# Shaping a minibinder against the thioesterase YigI

The target was the medium/long-chain acyl-CoA thioesterase YigI from Alphaproteobacteria: MIKTHGDYKQRLHDSFYKQGLMQTLNCKLGEVSAGKVEAIMPFDDKFTQQHGYFHGGITGVMADNAAGYAAFTLFEEDDSVVTAEYKINLLAPAQGETIIARAEVIKSGRTLSVVKSDVYTRLNGQEKHVATGLFSIMRLIGAAKKEI

The starting design was a 67-residue minibinder: VDFDREDLEELEVRFPEDIEELRRAMERAGKSPEEIREALAATRQFIARFMARLRRAVREEERAARQ

In silico complex, binder last:
């Protein structure tokens, strides 16, 4: 029932940590399984909005990155992904010690995946749901393969 | 996109569930009834436009597959 290919977890790990933005944000992978990705970022006052919460743009980046990689888990090793469009609903201020995105593929076709991505903040062991979004992720067949 | 008609039907069942989940999440977050109505309307509109594009893509893939 396996919609994964080869060592998709290692491929995802390698791709995720090549991103300069994730390195800058100190964002790390959490749980990864077929069609599901968790990304976790610690609080850092360099990335806050004017009231000291995580900037709303950070919430969006977390949701989008998790969504793209959730779809990525279901594609072949030479494939890449790009976000085509999304709608995000901000539910609450992003206050906490960490911000966590959890994405799950709703349906994946050959070139298009529909992904739900939810963002939480965690403070003192308690999670608050701060955003939810629906993402359209496109598979770029063969785009990760080096030109030769 | 390589979805078929059954996939579209599954999404048509699934998206109302996502809308209901959004409503409940906004209620838990203490959003006003007006904020909730506006967010649900905007999200339904997004889904409708998305589904329209998806249905068109499925028809195009079905046509291409007949060659």
């Amino acid at each position: 029932m396996i919609k994964t290919h080869g060592d998709y977890k290692q491929r995802l790990h390698d791709s995720f940590y090549k991103q300069g933005l994730m390195q800058t944000l100190n964002c790390k992978l959490g749980e990864v399984s077929a069609g599901k990705v968790e990304a976790i970022m610690p609080f850092d006052d360099k990335f806050t909005q004017q009231h000291g919460y995580f900037h709303g743009g950070i919430t969006g980046v977390m949701a989008d990155n998790a969504a793209g990689y959730a779809a990525f888990t279901l594609f072949e090793e030479d494939d890449s992904v790009v976000t085509a469009e999304y709608k995000i609903n901000l539910l609450a201020p992003a206050q906490g010690e960490t911000i966590i995105a959890r994405a799950e593929v709703i349906k994946s076709g050959r070139t298009l995946s529909v992904v739900k991505s939810d963002v939480y903040t965690r403070l003192n062991g308690q999670e608050k749901h701060v955003a939810t979004g629906l993402f359209s992720i496109m598979r770029l067949i063969g785009a990760a393969k080096k030109e030769i | 996109v390589d979805f078929d008609r059954e996939d579209l039907e599954e999404l048509e069942v699934r998206f109302p569930e996502d809308i209901e989940e959004l409503r409940r999440a906004m209620e838990r977050a203490g959003k006003s009834p007006e904020e909730i109505r506006e967010a649900l309307a905007a999200t339904r509109q997004f889904i409708a436009r998305f589904m329209a594009r998806l249905r068109r893509a499925v028809r195009e893939e079905e046509r291409a597959a007949r060659q």

The site lay mostly on the target's β-strands. Ile106, Leu112, Val114 and Leu134 offered hydrophobic surface, alongside polar Asn89 and Thr132 and charged Glu85, Lys87, Lys107 and Lys116. Target loops added Leu91 and the stretch from Gly109 to Thr111. The binder covered this area mainly with its N-terminal loop and two helices.

All structures and changes in binding described here were predicted, with nothing measured. Each trial started from the working design, meaning the best one up to that point.

## The N-terminal loop and the helical face

Trial 1 combined D2E+F50Y, and the modelled interface deteriorated. In the binder's loop, Asp2 had formed a salt bridge with target Arg110. The longer glutamate still lay against Arg110 but traded that bridge for hydrogen bonds to Thr111 and the Leu112 backbone. On helix 2, Tyr50 kept the phenylalanine's contacts with target Leu112 and Val114 and added Ser136. Elsewhere, binder Leu54 reached Leu112, while binder Phe3 lost Val114. Neither change could be blamed alone.

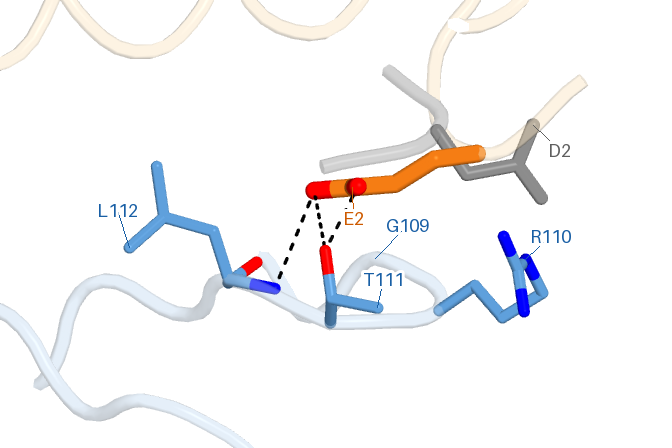
D2E beside target Arg110, Thr111 and Leu112, with the old side chain in gray, the new one in orange and target residues in blue. Here and below, any dashes link polar atoms that lie close in one sampled model; the text follows the consensus of the predictions, so the two can differ.

With F15R in trial 2, the modelled interface deteriorated sharply. Phe15, on helix 1, had rested against target Val114 and Leu134, and the arginine variant could not be placed reliably. A charged group was probably a poor substitute for a ring on this hydrophobic patch.

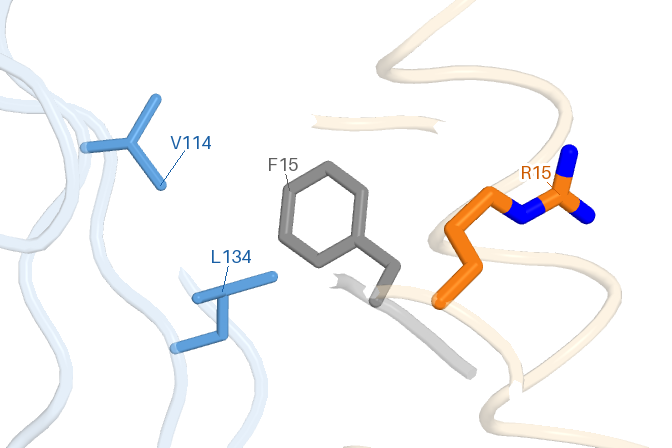
F15R with target Val114 and Leu134.

Trial 3, D18Q+F46Q, made the modelled interface worse. On helix 1, Gln18 settled against target Ile106, which Asp18 had only grazed. On helix 2, Gln46 hydrogen-bonded to the target's Leu134 backbone but gave up the ring's packing across Glu85, Tyr86 and Lys87. The binder also lost its Thr43 hydrogen bond to Asn89 and its Asp2 salt bridge. Removing a broad aromatic surface may have outweighed the gains, though the changes were not tested separately.

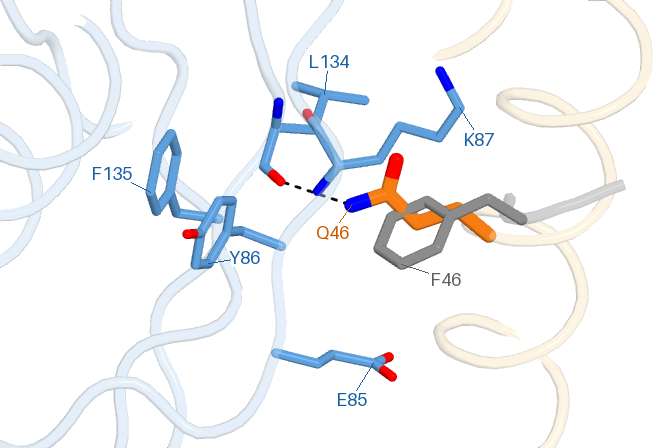
F46Q near target Glu85, Tyr86, Lys87 and Leu134.

F3M+L11F followed in trial 4, and the modelled interface deteriorated. Binder Phe3 had touched target Lys107, Gly109, Leu112 and Val114, whereas methionine reached only Lys107, and neighboring Asp2 lost its hold on Arg110. On helix 1, Phe11 pressed against target Ile106, Lys107 and Val114, which leucine had hardly reached. That extra packing apparently could not make up for a looser loop.

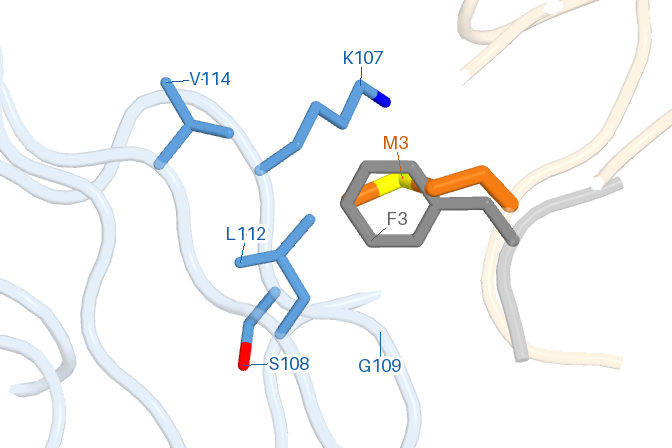
F3M among target Lys107, Gly109, Leu112 and Val114.

Trial 5 introduced E21A+A29D, which worsened the modelled interface. Both positions were on helix 1. Ala21 could not keep the glutamate's salt bridge to target Lys116. Asp29 left target Leu91, where alanine had packed, for contact with Ala92 and a salt bridge to Lys128. The binder's Asp2 bridge also disappeared, so the new charge pair seemed insufficient to cover the losses.

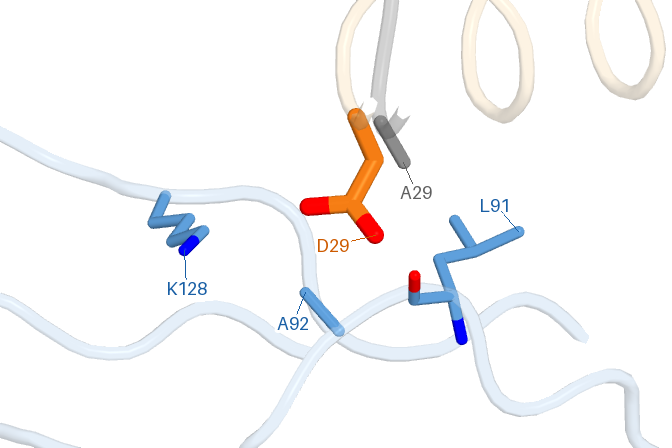
A29D with target Leu91, Ala92 and Lys128.

In trial 6, F3Y improved the modelled interface. Tyrosine kept an aromatic ring in the loop, now against target Lys107, Ser108 and Gly109, and added hydrogen bonds to the backbone of Lys107 and Leu112. Its hydroxyl probably satisfied backbone groups that a phenylalanine ring could not. Binder Ala42 also reached Lys87 and binder Phe46 reached Leu134 and Phe135, although the Asp2 salt bridge was lost. F3Y became part of the working design.

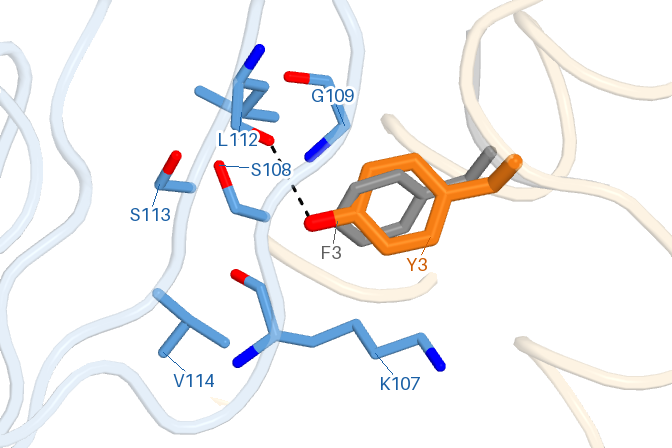
F3Y among target Lys107, Ser108, Gly109 and Leu112.

## The helices over the target's strands

Trial 7 tested D7S, and the modelled interface deteriorated. Asp7, on helix 1, had lain against target Lys107 and formed a salt bridge with it. The short, neutral serine scarcely reached the lysine, which suggested that the charge pair mattered. The binder's Phe46 contact with Phe135 and Arg53 hydrogen bond to Ser136 went too.

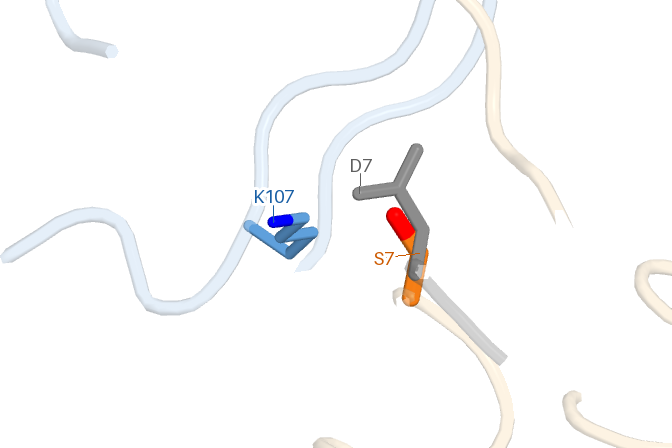
D7S next to target Lys107.

I47W, in trial 8, caused a large deterioration in the modelled interface. Ile47 on helix 2 had touched target Leu134, and tryptophan covered Val114 as well. However, binder Phe15 lost its own contact with Val114, and binder Ala42 left Lys87. The bulky indole may have crowded a patch that was already well filled.

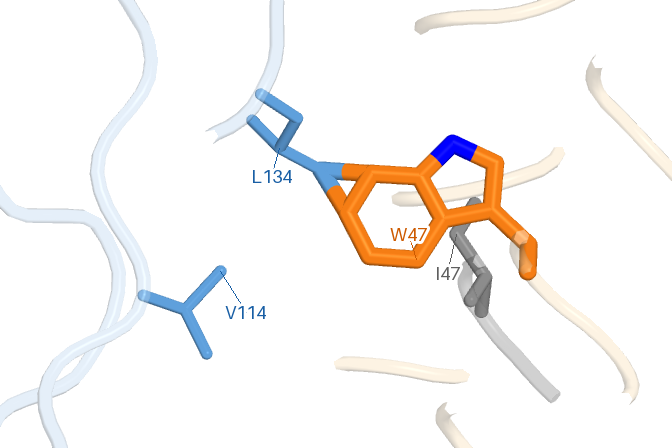
I47W with target Val114 and Leu134.

Trial 9 made the change R14K, and the modelled interface became much worse. Arg14 on helix 1 had packed against target Ile106, which lysine only brushed. Helix 2 also lost contacts, including the salt bridge from Arg49 to target Glu85. Since the charge was unchanged, arginine's reach and flat guanidinium group were the likelier assets.

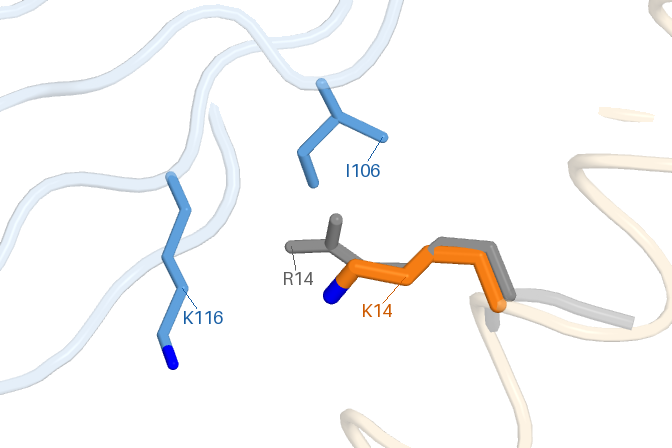
R14K near target Ile106 and Lys116.

After L22A in trial 10, the modelled interface deteriorated severely. Leu22 on helix 1 had leaned on target Asn89, and the alanine variant yielded no dependable binding arrangement. Trimming the side chain to a methyl group plausibly left a gap at the interface or between the binder's helices.

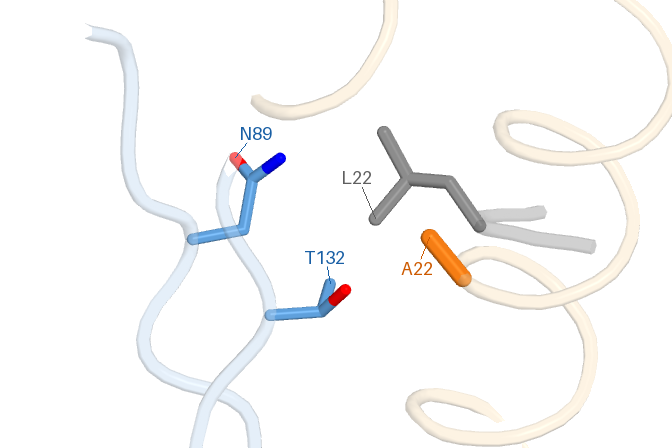
L22A beside target Asn89 and Thr132.

Trial 11, R14P, left the modelled interface far worse. The variant had no convincing placement on the target. Proline removed the long side chain that had met target Ile106 and, lacking a backbone NH, may also have distorted helix 1.

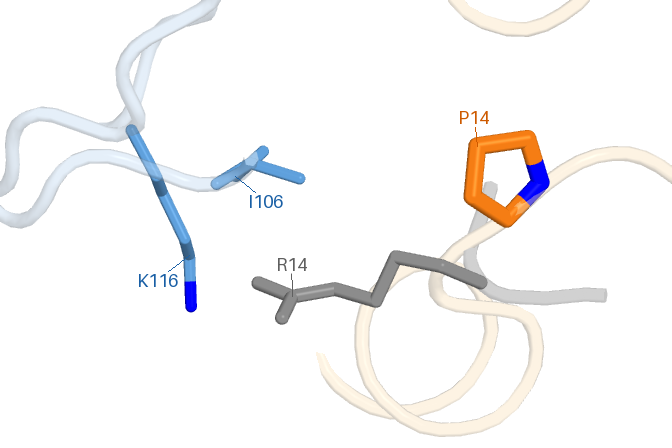
R14P laid onto the earlier design's pose, with target Ile106 and Lys116.

Trial 12 paired D2I+E21V, and the modelled interface deteriorated greatly. In the working design, Asp2 had hydrogen-bonded to target Thr111 and the Arg110 backbone, while Glu21 had paired with target Lys116. Hydrocarbon side chains could supply neither hydrogen bonds nor charge, but the variant's position was too uncertain to show which loss mattered more.

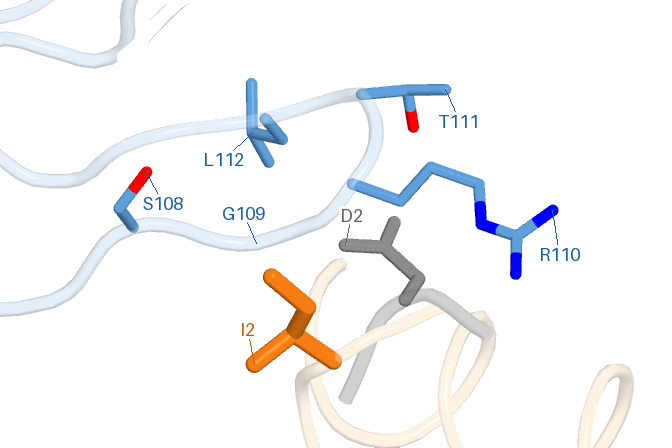
D2I beside the target stretch from Ser108 to Leu112.

With D18Y in trial 13, the modelled interface improved. Asp18 on helix 1 had made only glancing contact with target Ile106 and Lys116. Tyrosine lay against Lys116 and Leu134 and hydrogen-bonded to Thr132 and the Gly133 backbone. Its ring probably filled unused space while carrying the hydroxyl to polar partners. Although binder Phe46 lost Phe135 and binder Arg53 lost Ser136, D18Y joined F3Y in the working design.

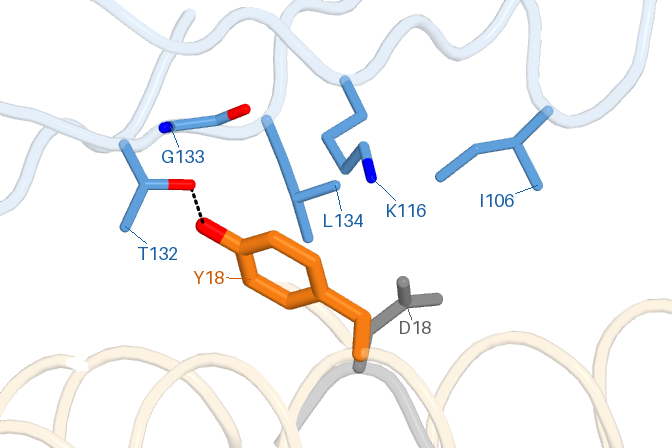
D18Y among target Lys116, Thr132, Gly133 and Leu134.

Trial 14 brought L11Y+A39Y and a steep deterioration in the modelled interface. Tyr11 kept leucine's contact with target Lys107 and added Val114. On helix 2, Tyr39 packed against target Asn89, which alanine had only skimmed, and bonded to the Leu90 backbone. Meanwhile, binder Tyr3 lost its hydrogen bond to the Lys107 backbone, and binder Ala25 left Leu91. One or both new rings may have displaced better contacts than they created.

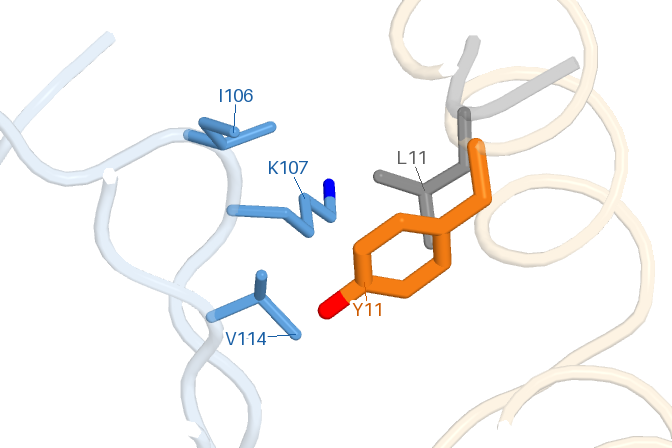
L11Y with target Ile106, Lys107 and Val114.

In trial 15, L22I worsened the modelled interface. Isoleucine hardly met target Asn89, where leucine had packed. Binder Arg14 also ended up near the like-charged target Lys116, and binder Asp2 lost a hydrogen bond to the Arg110 backbone. Together with the alanine result, this suggested that the position needed leucine's shape as well as its bulk.

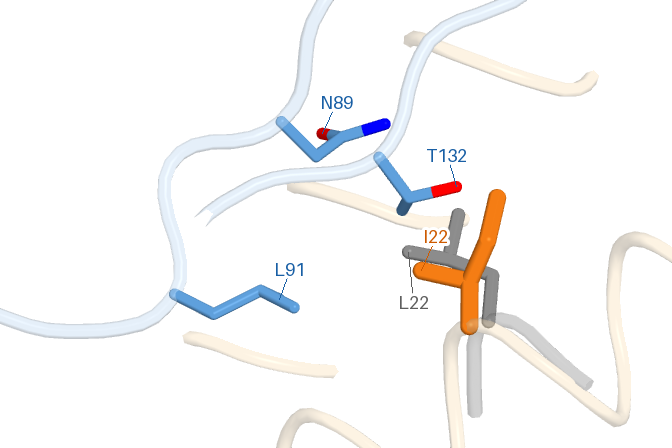
L22I near target Asn89, Leu91 and Thr132.

Trial 16 combined F46W+F50L on helix 2, and the modelled interface improved. Trp46 touched the same target residues as phenylalanine had: Glu85, Tyr86, Lys87 and Leu134. Leu50 gave up the ring's packing against target Leu112 and Val114, merely grazing Val114 and Ser136. The contacts did not explain the gain. The indole may have covered its patch more fully, but neither change was isolated, and both were kept.

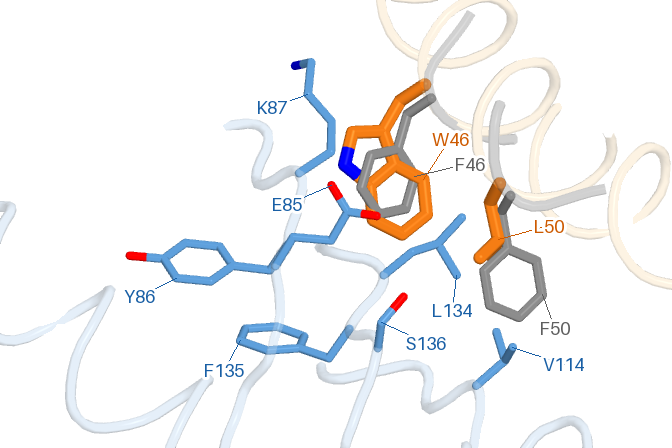
F46W+F50L with target Glu85, Tyr86, Lys87, Val114, Leu134 and Ser136.

## The whole interface

The best design carried F3Y+D18Y+F46W+F50L, and its confidently modelled interface was greatly improved over the start: VDYDREDLEELEVRFPEYIEELRRAMERAGKSPEEIREALAATRQWIARLMARLRRAVREEERAARQ

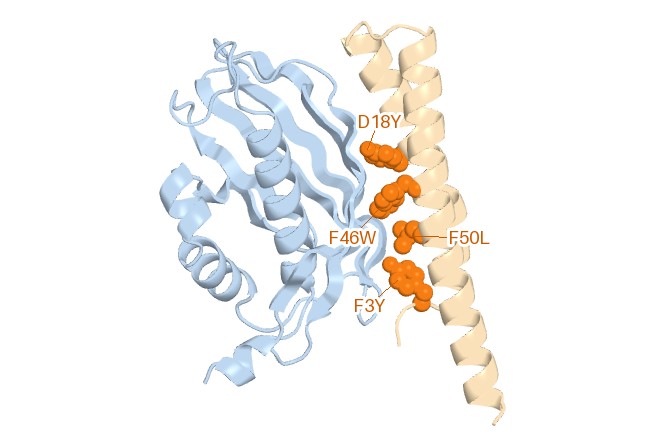
The final complex, with the target in pale blue, the binder in pale orange and side chains that differ from the start as orange spheres.

The predictions favored a binder with a snug hydrophobic center: Phe15 and Ile47 over the target's Val114 and Leu134 patch, Leu22 against Asn89, and Arg14 along Ile106. They preferred tyrosine at binder positions 3 and 18, where a ring could pack while also hydrogen-bonding to the target backbone. An aromatic at 46, with leucine accepted at 50, was supported only by paired changes.

Around that center, the predictions favored acidic binder residues facing target lysines, namely Asp7 at Lys107 and, less certainly, Glu21 at Lys116. They disfavored arginine at 15, lysine or proline at 14, and a smaller or β-branched residue at 22. Added bulk at 47, or at 11 and 39 together, also fared poorly, with new contacts arriving at the expense of established ones.